Side-chain changes in a minibinder against a Trichinellida protein

The target was the cytosolic fatty-acid binding proteins domain-containing protein from Trichinellida.

Target sequence: MASQFVGKYKMISSTNFDEYMKQLGVDFATRKIANALSPSIEISIDGDHWTIKTTSTFKSEEAKFDLGKQVEMTTLDGRRVNVHACNQRLLCTLENGQLIQKQIPLKAGDKESVIIRQINGDELTTICRCDNVECKRVYKRE

Starting minibinder: GPAPNYTLEQYGEMFATLYRIARKTFREAKESKKPPTRTEKRQFANYARKLVEEFIEFLEREAAQ

Backbone model:
């Protein structure tokens, strides 16, 4: 059920995030900062319209999409230092209780990636994958 | 659009976090089997410089009322 995702979450664990970011080509400084952050996620749904807002000390990002429809990614950047300036399209689908977010680069040479989200009780599990590199980040419902 | 307005307290948290990361990164370089390269150190310094520049702009806005 899509509604199970609605809520506010705070990260409680992160595994292999540095290697995932390396695979995406994220520079050293950005990776060191991102690894030190404990972001919060807020997911809201209005009809078919999803909003996933990710907030941390240095950055807020917001993804707005409808399931099954490609949209260009919009980054809420509260800083002049951008983690990665990427033009991407998102394609999100809901399959077997998993929210699958495909991140499709617009620039040739940039890598595709996928984020798979699943609810287990009060936990939101996020799997991030680029090529053969996989990261797991777990959030607790607030 | 314009960057979000951070509060003075939020900038304090950003600088405190940046200091903790820098301390670990540069002190652990002496103890690490894979210390950061000169380029990687410069990338970190550049990030720090940009945050300071942003904070100065914030202070200037506050002074202008």
């Amino acid at each position: 059920m899509a509604s199970q995702f609605v809520g506010k979450y705070k990260m409680i664990s992160s595994t292999n995030f540095d290697e995932y970011m390396k695979q995406l080509g994220v520079d050293f400084a950005t990776r060191k900062i991102a690894n030190a952050l404990s972001p919060s996620i807020e997911i809201s749904i209005d009809g078919d319209h999803w909003t996933i807002k990710t907030t941390s000390t240095f950055k807020s990002e917001e993804a707005k999409f409808d399931l099954g429809k490609q949209v260009e990614m919009t980054t809420l950047d509260g800083r002049r230092v951008n983690v990665h300036a990427c033009n991407q399209r998102l394609l999100c689908t809901l399959e077997n209780g998993q929210l699958i977010q495909k991140q499709i680069p617009l620039k040739a040479g940039d890598k595709e990636s996928v984020i798979i989200r699943q609810i287990n009780g009060d936990e939101l599990t996020t799997i991030c994958r680029c090529d053969n590199v996989e990261c797991k980040r777990v959030y607790k419902r607030e | 659009g314009p960057a979000p307005n951070y509060t003075l307290e939020q900038y304090g948290e950003m600088f405190a976090t940046l200091y903790r990361i820098a301390r670990k990164t540069f002190r652990e370089a002496k103890e690490s089997k894979k210390p950061p390269t000169r380029t990687e150190k410069r990338q970190f310094a550049n990030y720090a410089r940009k945050l300071v520049e942003e904070f100065i702009e914030f202070l200037e806005r506050e002074a202008a009322q």

All structures and effects on binding described here were predicted by computer rather than measured.

Under A3E, the binder's predicted affinity stayed about level. Neither alanine nor glutamate at this loop position kept a steady contact with the target, which probably left the new charge with little to act on. The starting design remained the current lead.

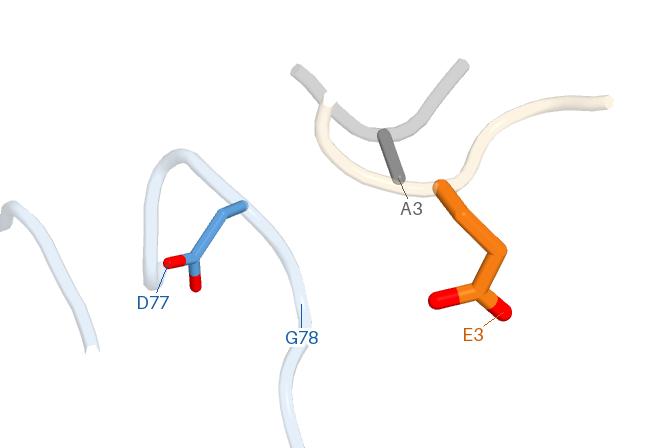
A3E near target Asp77 and Gly78, with the old side chain in gray, the new one in orange and target residues in blue. Here and below, any dashes link polar atoms that lie close in one sampled model; the discussion ignores those that don't recur across predictions.

Modeling suggested that, upon Q43V, the binder lost much of its affinity. Gln43, in the binder's second helix, had rested against target Asp27 and hydrogen-bonded to the backbone of target Phe28. Valine's side chain cannot form that bond, which may explain why the variant could not be placed reliably on the target.

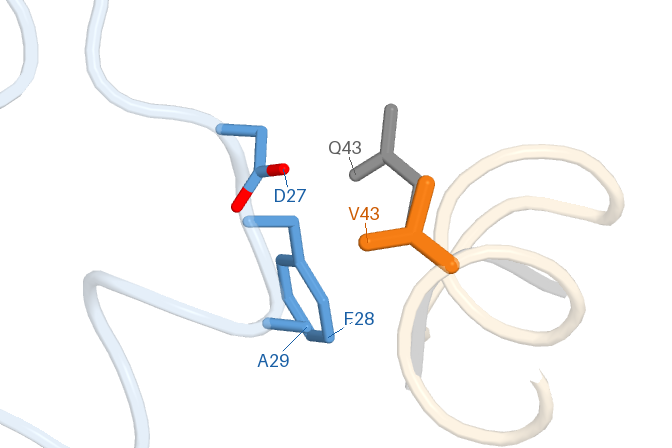
Q43V laid onto the earlier design's pose, beside target Asp27, Phe28 and Ala29.

With Y47F, the current lead was predicted to be outperformed as a binder. This second-helix ring met target Ile33, Phe58 and Val81 both before and after, and such nonpolar neighbors plausibly suited it better without the hydroxyl. Binder Phe44 also gained contact with target Phe28 and Lys32, and binder Lys50 with target Arg80. Y47F was carried forward.

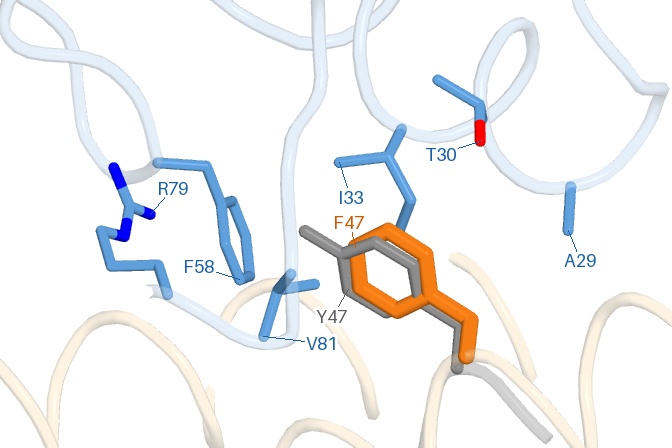
Y47F among target residues including Ile33, Phe58 and Val81.

Under M14L, computed affinity fell steeply. Met14, in the binder's first helix, had touched target Phe58; leucine touched target Thr57 too, but the binder shifted. Although new contacts formed elsewhere, binder Thr17, Ile21 and Gln43 parted from target Phe58, Ala36 and Asp27, respectively. Branched leucine may have fitted less easily than flexible methionine.

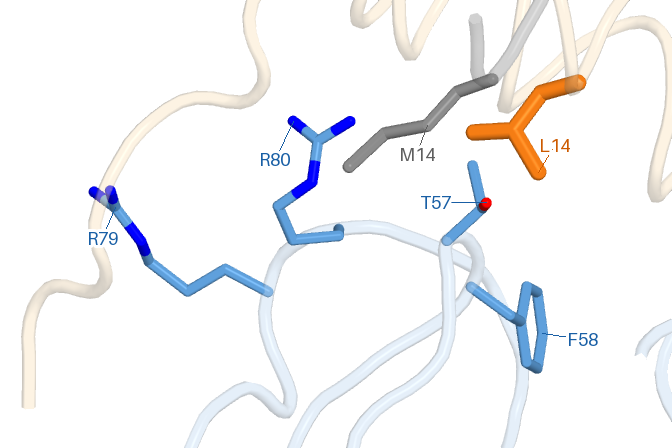
M14L with target Thr57, Phe58, Arg79 and Arg80.

Modeling indicated that T17N cost the binder affinity. Threonine in the first helix had lain against target Phe58, and asparagine reached target Thr57 as well. The contacts alone did not explain the decline.

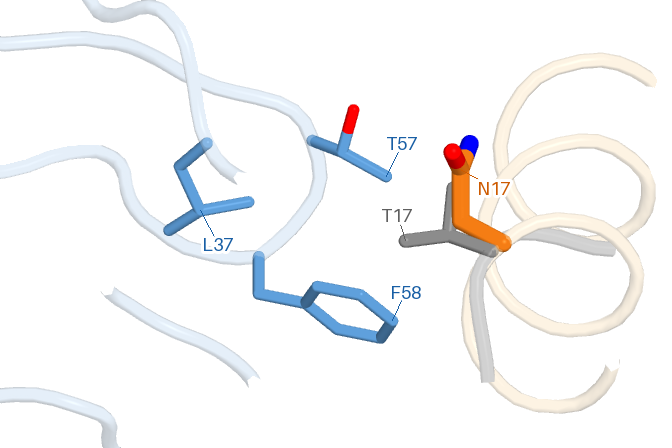
T17N beside target Leu37, Thr57 and Phe58.

With P4N, the variant was expected to roughly match the current lead. The loop proline had touched target Asp77, whereas asparagine found no lasting partner, so that contact appeared to matter little. The change was not kept.

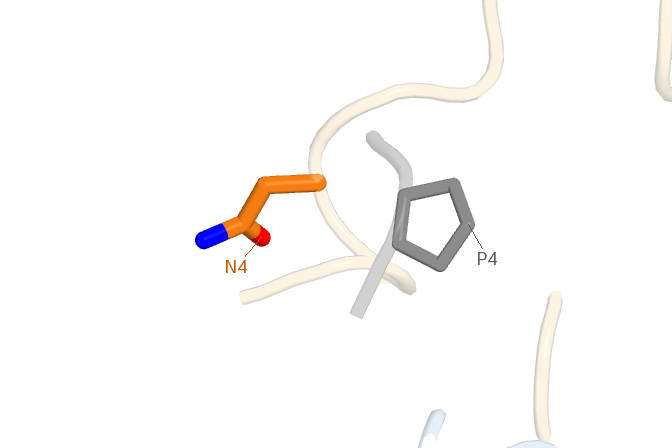
P4N with the old binder laid onto the new pose and no target residue near enough to draw.

Under E40L, predicted affinity dropped sharply. Glu40, in the binder's second helix, had leaned on target Phe28, and the leucine variant had no dependable binding arrangement. An aromatic neighbor might seem to invite leucine, but glutamate can offer its carbon stem to a ring while keeping its charged tip in water, a combination that may have mattered here.

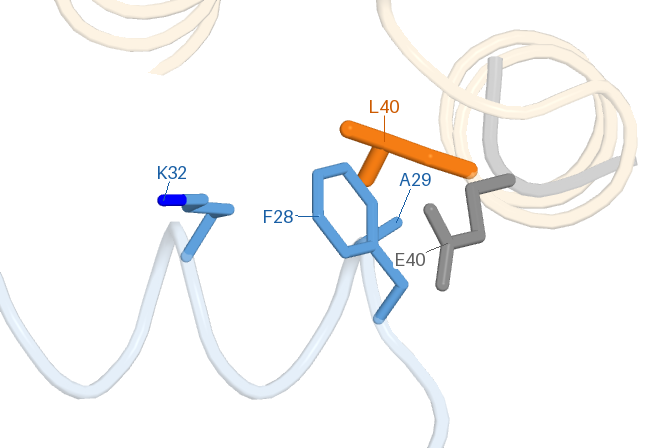
E40L superimposed on the earlier design's pose, near target Phe28, Ala29 and Lys32.

Modeling suggested a large loss of affinity upon L51Y. Leucine in the second helix had contacted target Phe58 and Val81, of which tyrosine kept only Phe58. Binder Leu18 gained contact with that ring, but binder Gln43 lost target Asp27, and binder Phe44 lost target Phe28 and Lys32. The bulkier side chain probably disturbed the seating of the helix.

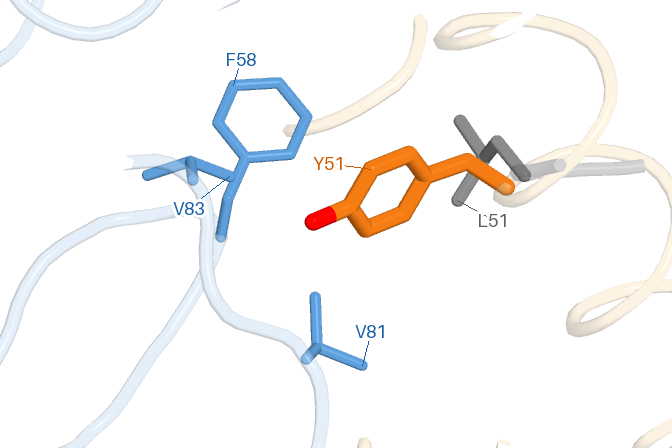
L51Y with target Phe58, Val81 and Val83.

Against Y6R, the current lead was predicted to remain the better binder. The loop tyrosine had lain along target Arg79 and hydrogen-bonded to it. Arginine instead formed a salt bridge with target Asp77 and a hydrogen bond to the backbone of target Phe58. Costs elsewhere may have outweighed these: binder Arg61 came near the likewise positive target Arg79, and binder Phe44 lost target Phe28 and Lys32.

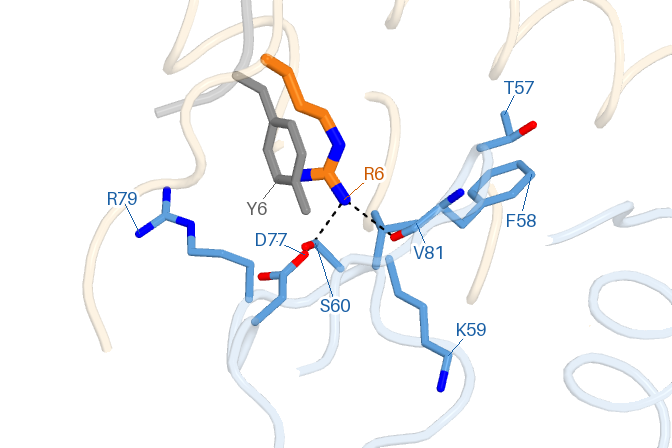
Y6R among target residues including Phe58, Asp77 and Arg79.

Under T17I, modeled affinity moved downward. Isoleucine kept the contact with target Phe58 and added Thr57, while binder Gln43 lost target Asp27 and binder Phe44 lost target Phe28 and Ala29. Since polar asparagine and nonpolar isoleucine both fared worse, threonine's smaller size may have been what suited this site.

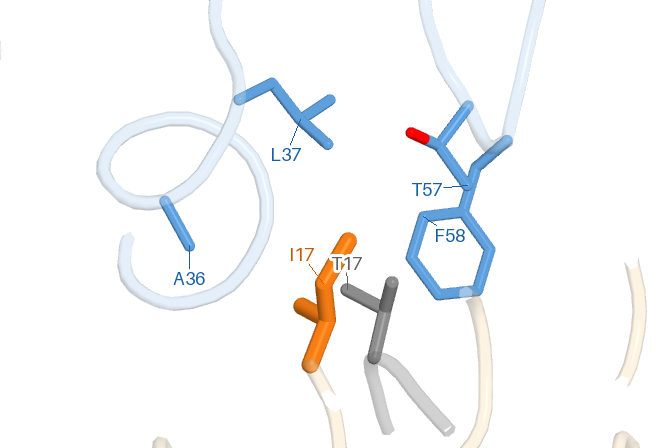
T17I near target Ala36, Leu37, Thr57 and Phe58.

Modeling suggested that, upon E54D, the binder retained its affinity. Glutamate in the second helix had rested on target Arg79, while the shorter aspartate only grazed target Arg79 and Arg80. With the charge preserved, the extra reach seemed unimportant. The current lead kept Glu54.

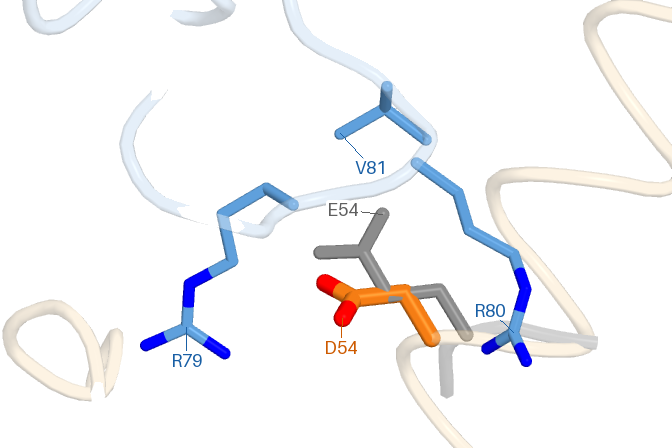
E54D beside target Arg79, Arg80 and Val81.

With I21V, the variant was predicted to bind better than the current lead. Isoleucine in the first helix had met Lys32, Ile33 and Ala36 on a target helix; valine, one carbon smaller, let go of Ala36. The binder shifted, bringing its Tyr6 and Met14 against target Lys59 and giving Tyr6 a hydrogen bond to the backbone of target Ser60. Binder Phe47 and Leu51 left target Val81, and binder Lys50 left target Arg80. The smaller side chain may have allowed a better overall fit, and I21V joined Y47F in the current lead.

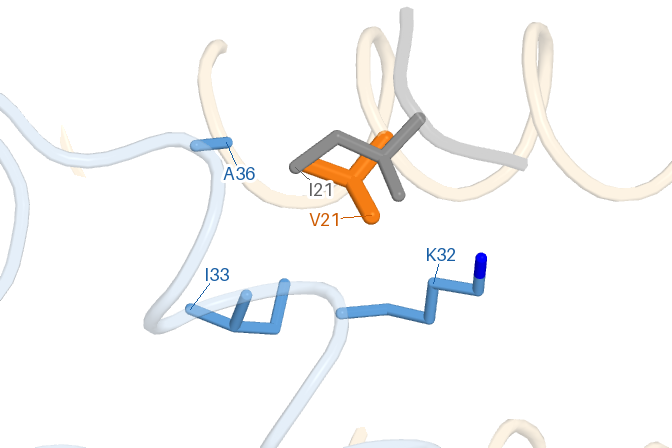
I21V with target Lys32, Ile33 and Ala36.

Under E40K, computed affinity fell far below that of the current lead. Glutamate had still been touching target Phe28, and with lysine no trustworthy placement emerged. Lysine also has a carbon stem and a charged tip, so this result, together with E40L, suggested that the negative charge mattered, although no salt bridge to the target accounted for it.

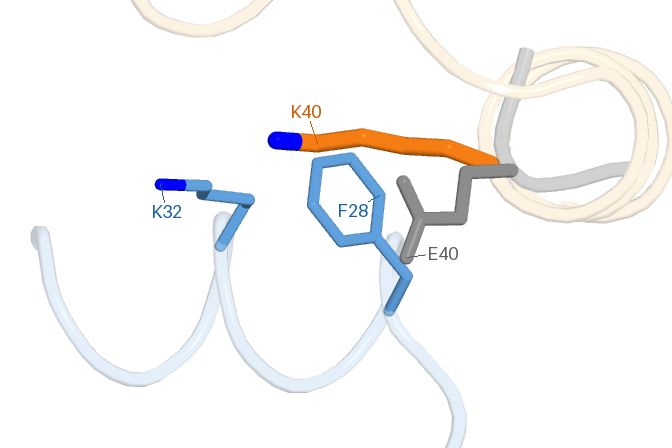
E40K overlaid on the earlier design's pose, next to target Phe28 and Lys32.

Modeling pointed to a heavy loss of affinity upon F44R. The second-helix phenylalanine had nestled against target Phe28, Ala29 and Lys32, and the variant's position on the target was uncertain. Arginine probably sacrificed nonpolar packing while bringing a positive charge toward target Lys32.

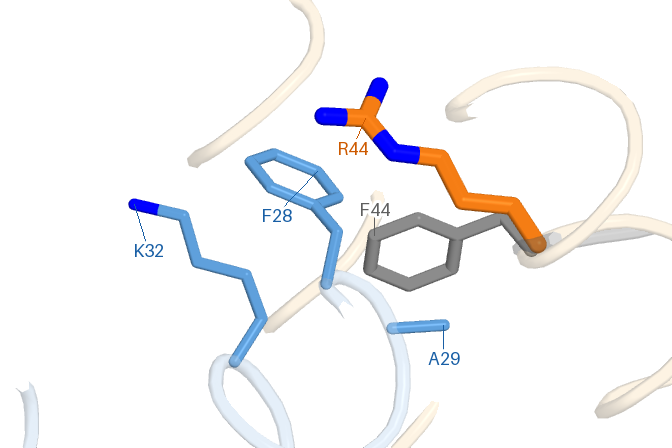
F44R laid onto the earlier design's pose, with target Phe28, Ala29 and Lys32.

With P36L, the current lead was expected to be surpassed as a binder. Both proline and leucine in this loop touched target Phe28, and binder Asn46 gained a contact with target Val81. Leucine may have covered the ring better or freed the loop's backbone, though the contacts could not distinguish these explanations. P36L was carried forward.

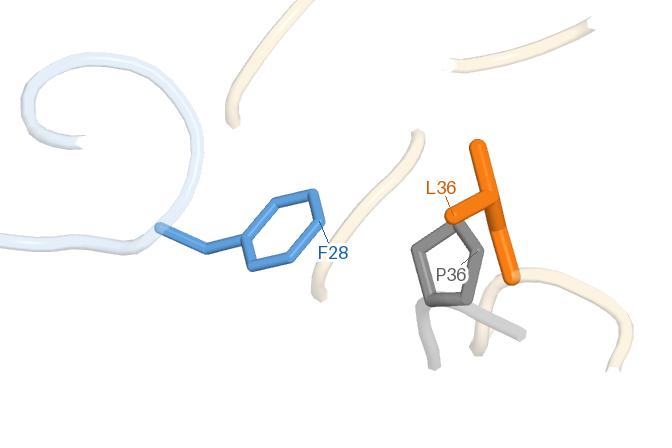
P36L beside target Phe28.

Under V21L, predicted affinity declined. Valine had touched target Lys32 and Ile33, whereas leucine touched Ile33 and Ala36, and binder Thr17 lost a hydrogen bond to target Thr57. Both leucine and isoleucine reached target Ala36 and ranked below valine, suggesting that extra bulk here hindered the fit.

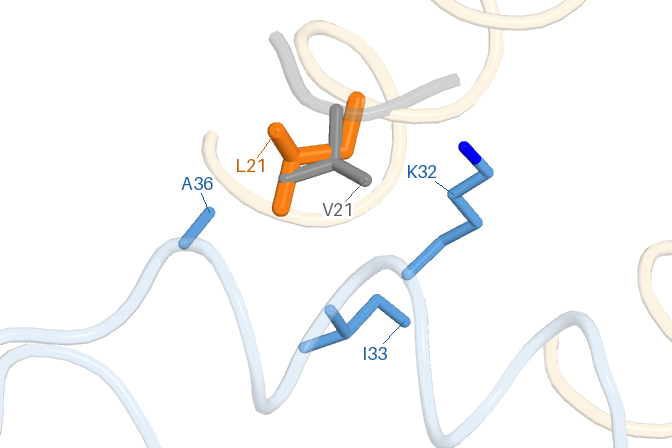
V21L near target Lys32, Ile33 and Ala36.

Modeling suggested that Y6R, now made in the lead carrying I21V and P36L, left affinity about the same. Tyrosine had contacted target Lys59 and the backbone of target Ser60, while arginine merely brushed target Phe58 and Val81. The binder shifted, losing its hydrogen bond to target Thr57 but bringing its Pro4, Met14 and Phe47 against target Arg80, Thr57 and Val81, respectively. These trades may have balanced, unlike those of the earlier Y6R variant, a reminder that a change's effect can depend on the surrounding design. Tyr6 was kept.

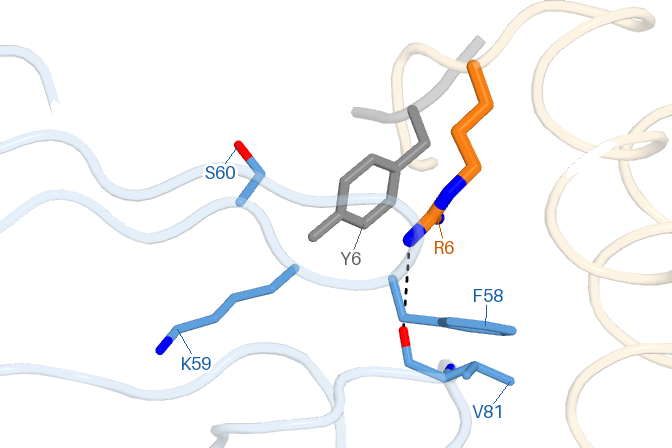
Y6R with target Phe58, Lys59, Ser60 and Val81.

The best design overall combined I21V, P36L and Y47F, and was predicted to bind far better than the start, with a confidently modeled interface.

Final sequence: GPAPNYTLEQYGEMFATLYRVARKTFREAKESKKPLTRTEKRQFANFARKLVEEFIEFLEREAAQ

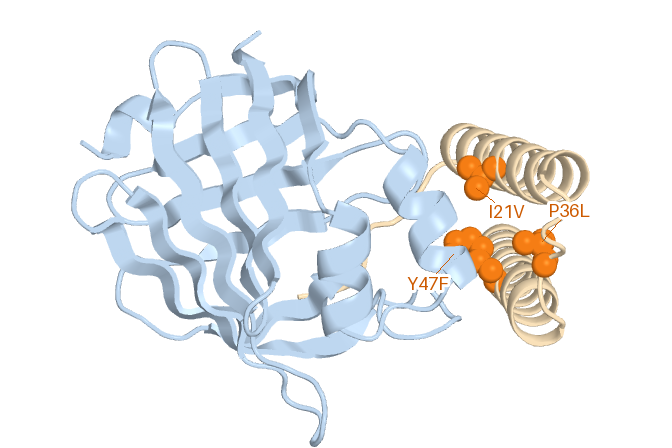
The whole final complex, with the target in pale blue, the binder in pale orange and the I21V, P36L and Y47F side chains as orange spheres.

Taken together, the predictions favored a binder that fitted closely around target Phe28 and Phe58. Around Phe28, they favored the binder's nonpolar Leu36, acidic Glu40 and aromatic Phe44, with Gln43 hydrogen-bonding to the target backbone. Around Phe58, they favored the binder's flexible Met14, small polar Thr17, hydroxyl-free Phe47 and aliphatic Leu51. Between these patches, compact binder Val21 suited target Lys32 and Ile33.

The predictions argued against larger side chains at binder positions 17, 21 and 51, leucine at 14, arginine at 44, and removal of the acid at 40 or the amide at 43. Binder positions 3, 4 and 54 tolerated the changes tried, while tyrosine was the safer choice at 6. A new local contact was not enough to raise predicted affinity, so each side chain was best judged by how the whole binder sat on the target.